# Mutating a nanobody against holo-ACP synthase

The target was holo-ACP synthase from Eubacteriales.

Target sequence: METLDRRFLQTEDPFYQMTYTEEEQLQGACSNDPSAYFCLRFAGKEAVFKALNTSPDTVRRWNQIEILNRATGAPLVNLYGDVKNAAARAGIKNIHLSLSYDKEYAVAFCVTSE

Starting nanobody, numbered sequentially like the target: QVQLVEYGGGSVQAGGYLRLSCVASGSTSRIVGTGWYRQAPGKERELVASIFSAGGTYYADSVKGRFTISRDNAKNTVYLQMNSLKPEDTAVYYCAALRLGRSFTRYWGQGTQVTVSS

Backbone model:
């Protein structure tokens, strides 16, 4: 059994390359806890996808949902490709994301507005 | 604690087909993706196809258009349909599941041999 620590975070893993943008990978590698960073962003991407309320086929690569930190530390959500187009078709103009981490779970909550 | 068991490997002639199954048991509720990897003798293990909990799929360029990954959530089973098989597809095929907890944990099956003769 392998954990998400150093082995999973290797940049050569196709799952890693498909799931996180270059900027997310850079921020994660420089964070105090890369494992928590990447887990929180994955949970965040799931929450954003659910809040967009679109077809499962819309998100073919999770790196079309990018979650970075603002200077304030707050999450910044950027959308690309098919996901960006789906959000535009749904009239979504604002995405609000909250990330937290407890003992066992990375937890994310997302709401959208027009 | 996720256990994965692969089924469906075997020997076929080039141009043939096989369907692999990966059955998951244990703590499966937070599996966020399942993938098929393969490893030919003397080569590194490589990702062939993945399916995410949200339905998105990935295929390596070498198998795109020939292989199809799919999922039956009721049976906790992921399938890899392999059509138009070529000798270079010969490898041990491994199922891997990625579970999201406090960290990502990857679980592997035992592997199943696929042999494609010319």
């Amino acid at each position: 059994m392998e954990t998400l620590d150093r082995r999973f975070l290797q940049t050569e893993d196709p799952f890693y390359q498909m799931t996180y943008t270059e900027e997310e990978q850079l921020q994660g590698a420089c964070s105090n806890d890369p494992s928590a960073y990447f887990c929180l962003r994955f949970a965040g991407k799931e929450a954003v996808f659910k809040a967009l309320n679109t077809s499962p086929d819309t998100v073919r690569r999770w790196n079309q949902i990018e979650i970075l930190n603002r200077a304030t530390g707050a999450p910044l959500v950027n959308l690309y490709g098919d996901v960006k187009n789906a959000a535009a078709r749904a009239g979504i103009k604002n995405i609000h994301l909250s990330l937290s981490y407890d003992k066992e779970y990375a937890v994310a909550f997302c709401v959208t507005s027009e | 604690q996720v256990q994965l068991v692969e089924y469906g490997g075997g020997s076929v002639q080039a141009g043939g087909y096989l369907r692999l199954s990966c059955v998951a048991s244990g703590s499966t509720s937070r599996i966020v993706g399942t993938g098929w990897y393969r490893q030919a003798p003397g080569k590194e293990r490589e990702l062939v196809a993945s399916i995410f909990s949200a339905g998105g799929t990935y295929y390596a360029d070498s198998v795109k258009g020939r292989f199809t990954i799919s999922r039956d959530n009721a049976k906790n089973t992921v399938y890899l349909q392999m059509n138009s098989l070529k000798p270079e597809d010969t490898a041990v095929y491994y199922c891997a599941a990625l579970r999201l907890g406090r960290s990502f944990t990857r679980y592997w099956g035992q592997g199943t041999q696929v042999t494609v003769s010319s």

All structures and changes in binding came from computation, not measurement.

## Mutant 1: G33D

G33D, in CDR1, was predicted to boost binding. Glycine had made no lasting contact, whereas aspartate formed a salt bridge with the target's R7 and lay against its F15. The new charge pair probably helped, although the pose also shifted. This mutant became the incumbent.

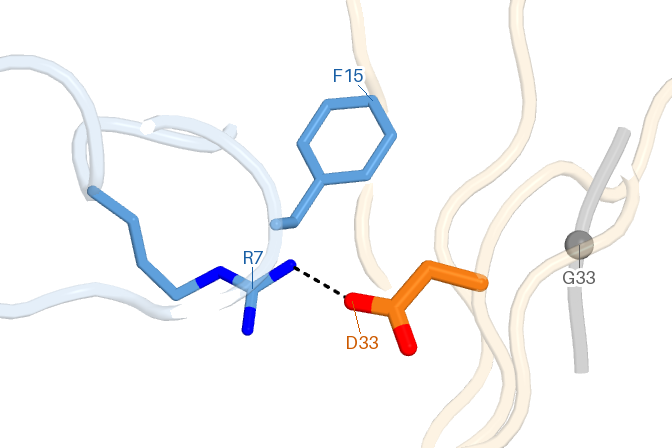
G33D beside target R7 and F15, with the old side chain gray, the new one orange and target residues blue. Dashes in these pictures mark polar contacts in a single prediction; the text goes by what most predictions agree on, which may be fewer bonds.

## Mutant 2: F52I, R102Y

Together, F52I in CDR2 and R102Y in CDR3 were predicted to be beneficial. Isoleucine kept the target's F15 and M18 but released P14, while tyrosine preserved backbone-mediated hydrogen bonds to target Y101 and E104. Binder S53 also gained a hydrogen bond to target W62. Both mutations were carried forward.

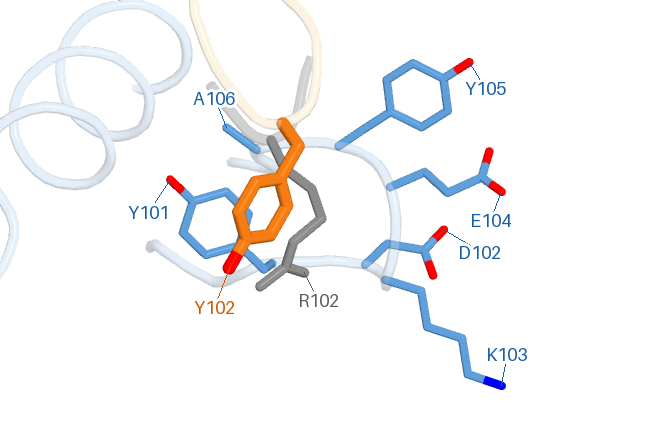
R102Y with target Y101 through A106.

## Mutant 3: I52F

Reverting CDR2 with I52F was predicted to diminish binding. Phenylalanine regained the target's P14, but the salt bridge to its R7 and hydrogen bond to its W62 disappeared. In this background, the smaller isoleucine apparently accommodated neighboring interactions better, and it stayed.

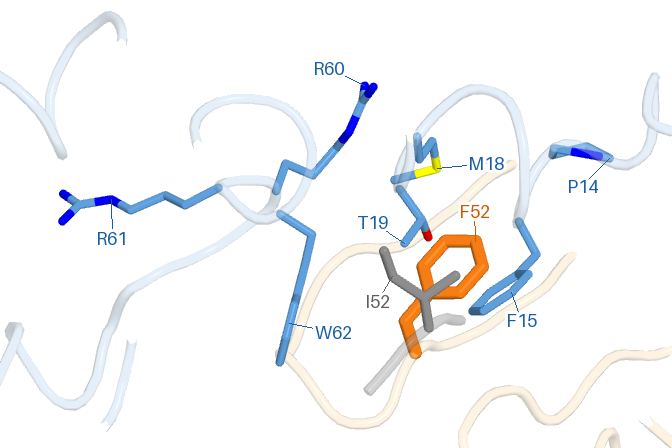
I52F near target P14, F15, M18 and W62.

## Mutant 4: D33E

The CDR1 mutation D33E was predicted to be highly deleterious. Glutamate still touched the target's F15 but lost the salt bridge to R7, and CDR2 contacts loosened. With charge unchanged, the longer side chain was the likely problem.

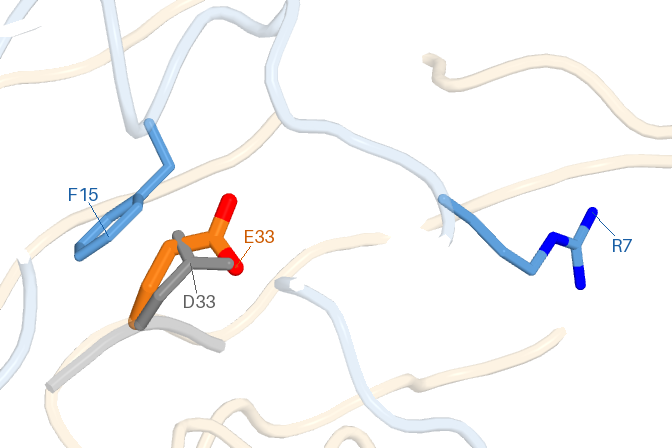
D33E with target R7 and F15.

## Mutant 5: Y58F, F104S

Y58F in CDR2 with F104S in CDR3 was predicted to diminish binding sharply, leaving no reliable model of the complex. Binder Y58 had touched target P14, and F104 had nestled among target F15, F38, C39 and F42. Small, polar serine plausibly left that hydrophobic patch uncovered, though neither mutation was tested alone.

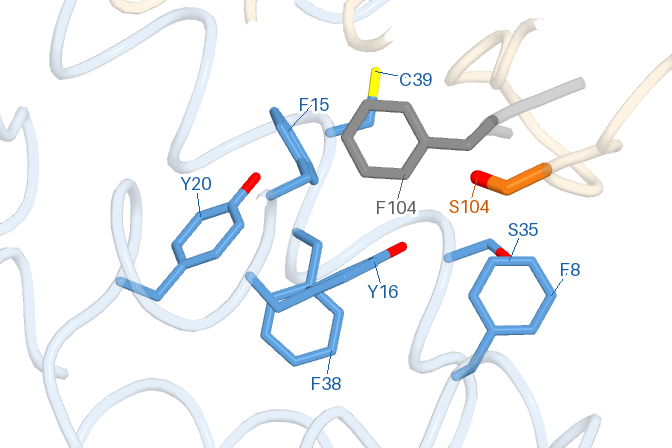
F104S near target F15, F38 and C39.

## Mutant 6: G56Q, L100R, Y102N, R106K

Combining G56Q in CDR2 with L100R, Y102N and R106K in CDR3 was predicted to be harmful. The new arginine paired with target E46, and asparagine kept a backbone bond to E104. However, glutamine lacked glycine's backbone bond to target R60, lysine lacked the salt bridge to D5, and binder D33 released target R7. These losses seemingly outweighed the gains.

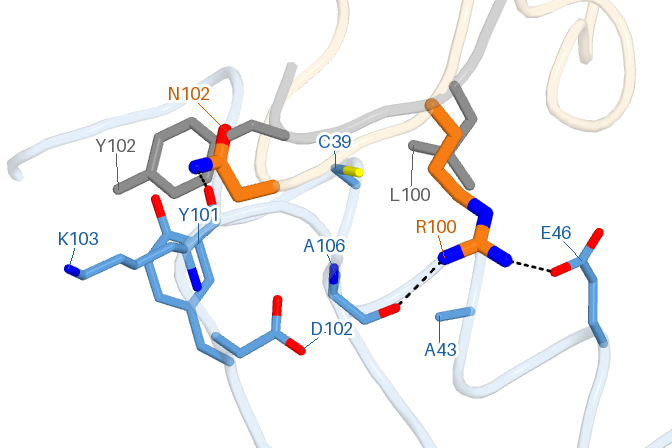
Y102N and L100R near target C39, E46, Y101 and K103.

## Mutant 7: R30G, F104L

Pairing R30G in CDR1 with F104L in CDR3 was predicted to be strongly deleterious, and no placement could be trusted. Glycine removed a salt bridge to target E46, while leucine offered less surface to the patch around target F38 and F42. Either could have undermined the incumbent's pose.

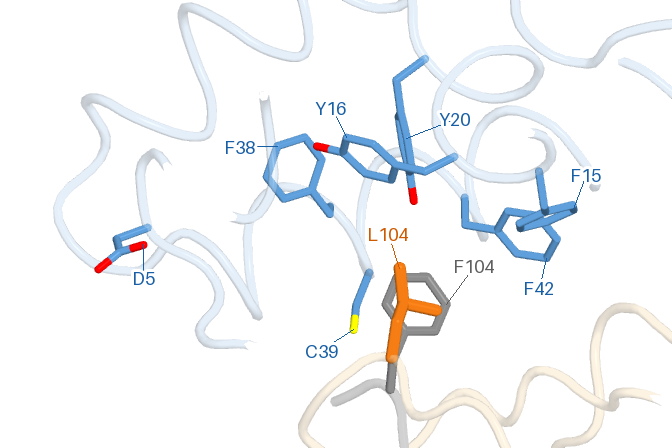
F104L near target F15, F38, C39 and F42.

## Mutant 8: S50Y, R106M

A large drop in binding was predicted for S50Y in CDR2 with R106M in CDR3. Tyrosine leaned on target M18, which serine had only grazed, while uncharged methionine gave up the salt bridge to target D5. The pose shifted, and binder I52 left target F15 and M18. Added bulk or lost charge could have been responsible.

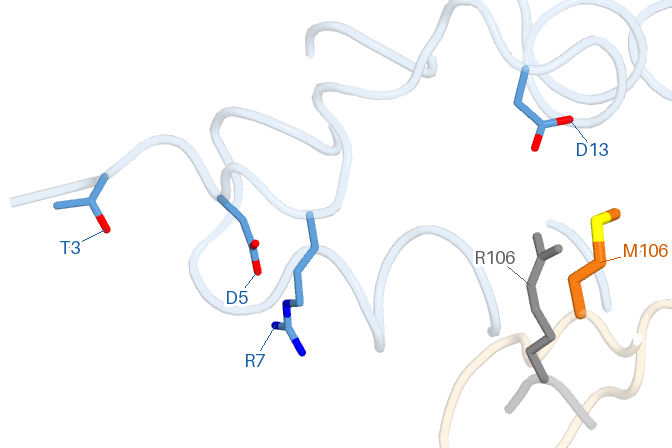
R106M with target T3, D5, R7 and D13.

## Mutant 9: R30G, I52F, A54Y, F104L

R30G in CDR1, I52F and A54Y in CDR2, and F104L in CDR3 were jointly predicted to boost binding. Like alanine, Y54 touched the target's R60, R61 and W62, but it also reached F42 and hydrogen-bonded to T19. In a shifted pose, F52 regained target P14, and L104 settled against target F8 and S35, away from the F38 patch. The salt bridges to target E46 and R7 were lost.

All four mutations entered the incumbent. Three had featured in earlier setbacks, suggesting that the newcomer, A54Y, supported an arrangement that tolerated them.

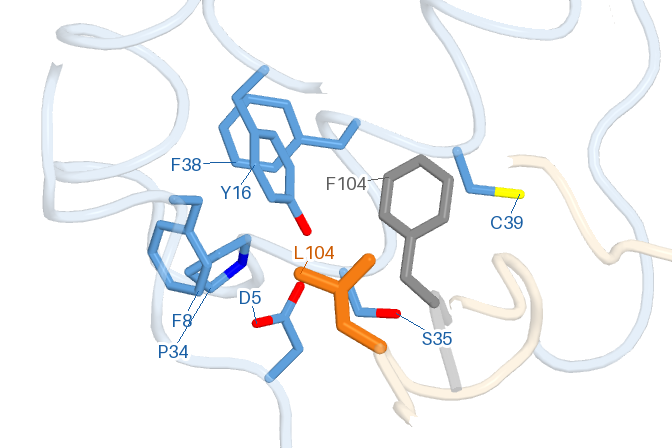
F104L near target F8, S35, F38 and C39.

## Mutant 10: G101S

G101S, in CDR3, was predicted to be neutral. Serine lost glycine's backbone hydrogen bond to target S35, but binder L104 picked up target F38, perhaps compensating. The incumbent kept glycine.

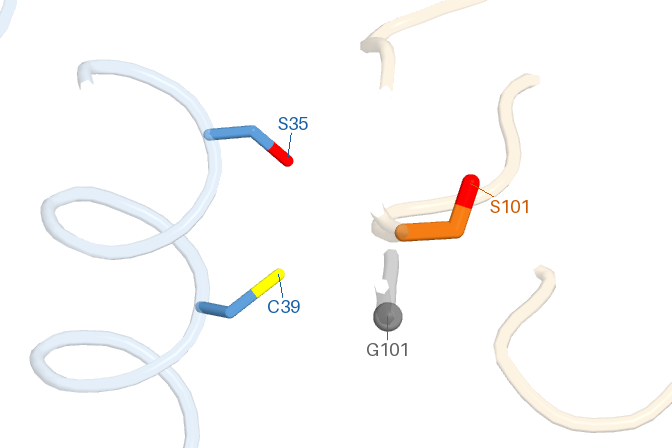
G101S with target S35 and C39.

## Mutant 11: T105G

The CDR3 mutation T105G was predicted to be harmless but was not adopted. Threonine had no persistent partner, and glycine merely brushed target T3. Binder Y102 lost its bond to target S35 at little apparent cost.

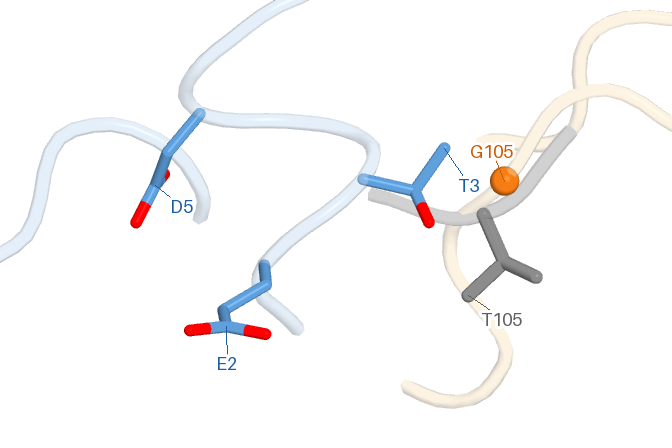
T105G with target E2, T3 and D5.

## Mutant 12: Y54A, Y102R, L104F, T105Y

Y54A in CDR2 with Y102R, L104F and T105Y in CDR3 was predicted to be very harmful. R102 engaged target Y101 and E104, F104 reclaimed the F38 patch, and Y105 reached target E2 and L4. Yet alanine abandoned the target's T19 and W62 region, and binder R106 lost its salt bridge to target D13. The new CDR3 contacts apparently could not compensate.

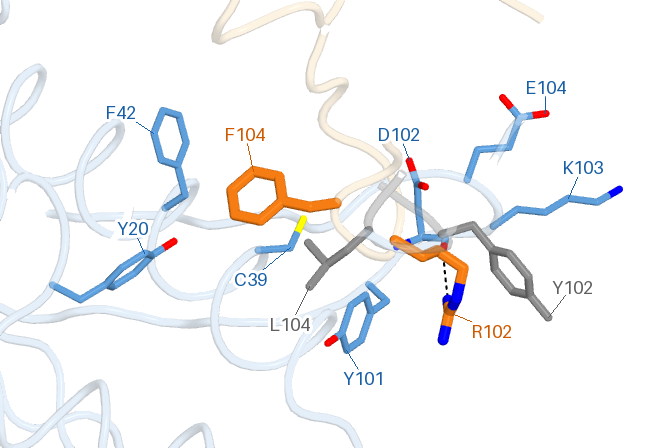
L104F and Y102R near target C39, F42, Y101 and E104.

## Mutant 13: Y54A

Alone, Y54A in CDR2 was predicted to diminish binding greatly, with no dependable pose remaining. A methyl group could replace neither the hydrogen bond to target T19 nor the ring's broad packing from F42 to W62. This isolated the tyrosine as a likely anchor.

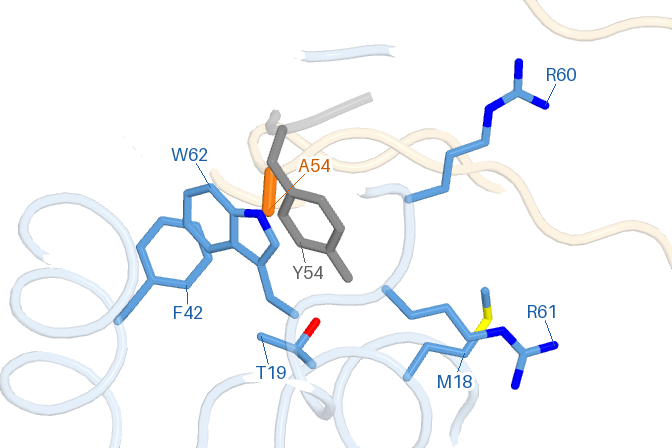
Y54A laid onto the incumbent's pose, near target T19, F42, R60 and W62.

## Mutant 14: D33A, Y54R, L104Y, R106G

D33A in CDR1, Y54R in CDR2, and L104Y and R106G in CDR3 were together predicted to be severely deleterious. The complex could not be modelled convincingly. The original residues had contacted target F15, W62, F8 and D13, respectively. Arginine may also have been repelled by target R60 and R61, but the causes could not be separated.

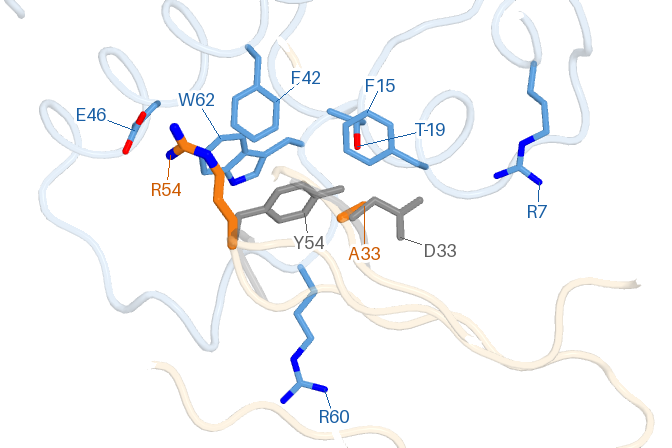
Y54R and D33A laid onto the incumbent's pose, near target R7, F15, R60 and W62.

## Mutant 15: R106L

Binding was predicted to diminish steeply with R106L in CDR3. Leucine could not replace the salt bridge to target D13 and found no stable partner. Binder G101 and Y102 also released target S35, suggesting that arginine had helped position the loop.

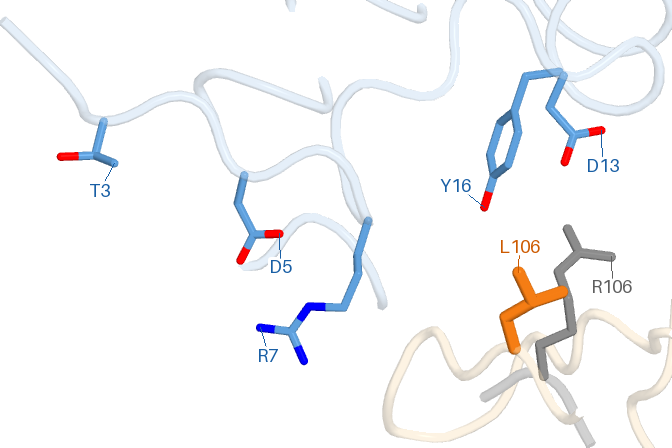
R106L near target D5, R7 and D13.

## Mutant 16: D33E, Y54F, G101S, Y102R

The combination of D33E in CDR1, Y54F in CDR2, and G101S and Y102R in CDR3 was predicted to be highly harmful. The pose moved. E33 still touched target F15, but F54, lacking a hydroxyl, lost the bond to target T19 and retained only W62. Both CDR3 positions let go of target S35. G101S alone had been neutral, so suspicion fell on the others.

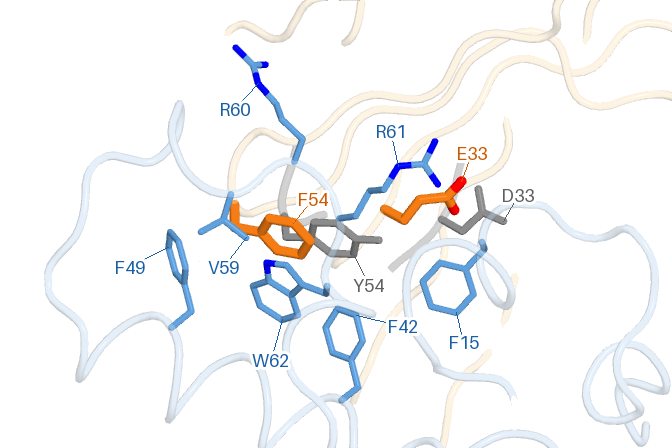
Y54F and D33E near target F15, F42, R60 and W62.

## Mutant 17: F52Y, Y54F, L100V, Y102N

F52Y and Y54F in CDR2, with L100V and Y102N in CDR3, were predicted to diminish binding substantially. Valine preserved leucine's contacts with target C39 and F42, and asparagine traded target S35 for Y101. Y52 lost target P14, while F54 again lost T19. That repetition implicated the hydroxyl of Y54 without proving its role.

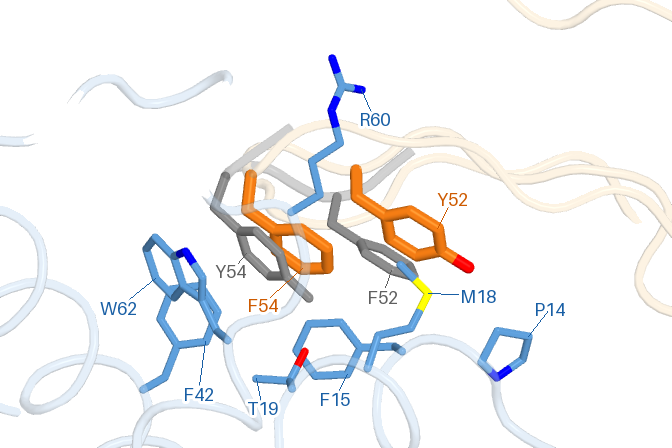
Y54F and F52Y near target P14, F15, M18, T19 and W62.

## Mutant 18: F52V

F52V, in CDR2, was predicted to be deleterious. Valine kept target F15 but lost P14 and M18, probably because it was too short to span them. The incumbent was unchanged.

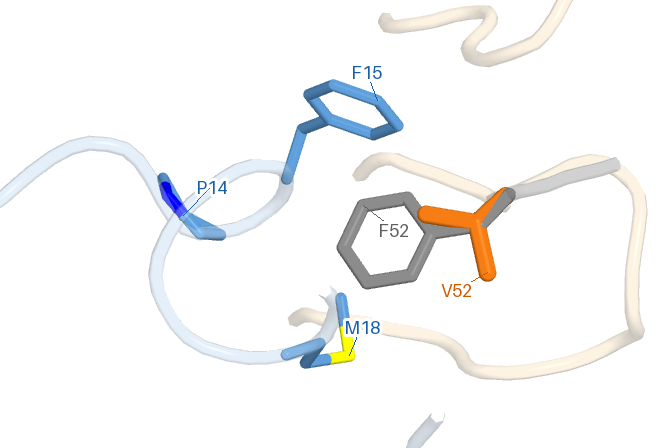
F52V with target P14, F15 and M18.

## The final design

Mutant 9 was the best overall, carrying R30G, G33D, A54Y, R102Y and F104L. Its predicted binding was far better than that of the starting nanobody, with moderate confidence in the modelled interface.

Final sequence: QVQLVEYGGGSVQAGGYLRLSCVASGSTSGIVDTGWYRQAPGKERELVASIFSYGGTYYADSVKGRFTISRDNAKNTVYLQMNSLKPEDTAVYYCAALRLGYSLTRYWGQGTQVTVSS

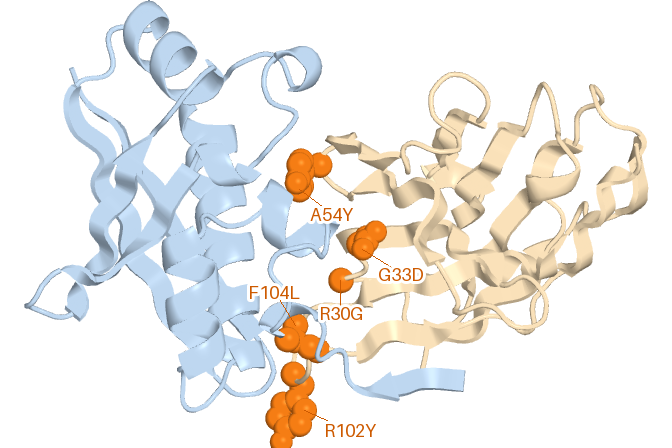
The final complex, with the target pale blue, the binder pale orange and side chains that differ from the start as orange spheres.

## What the predictions favored

Above all, the predictions favored tyrosine at binder position 54, lying against target F42 and R60 to W62 and hydrogen-bonding to T19. They also favored arginine at 106, within reach of a target aspartate. Every mutant replacing either residue fared worse.

At binder position 52, target P14, F15 and M18 called for a sizeable hydrophobic side chain: isoleucine in the earlier pose, and phenylalanine over valine in the final one. Binder V32, L98, L100 and L104 supplied further nonpolar contacts around target F8, F15 and F42. Aspartate was preferred to glutamate at 33, although its salt bridge did not survive into the final model. Positions 101 and 105 each tolerated a small substitution.

The models argued against shrinking Y54, neutralizing R106, or assuming that a mutation would behave alike in different backgrounds.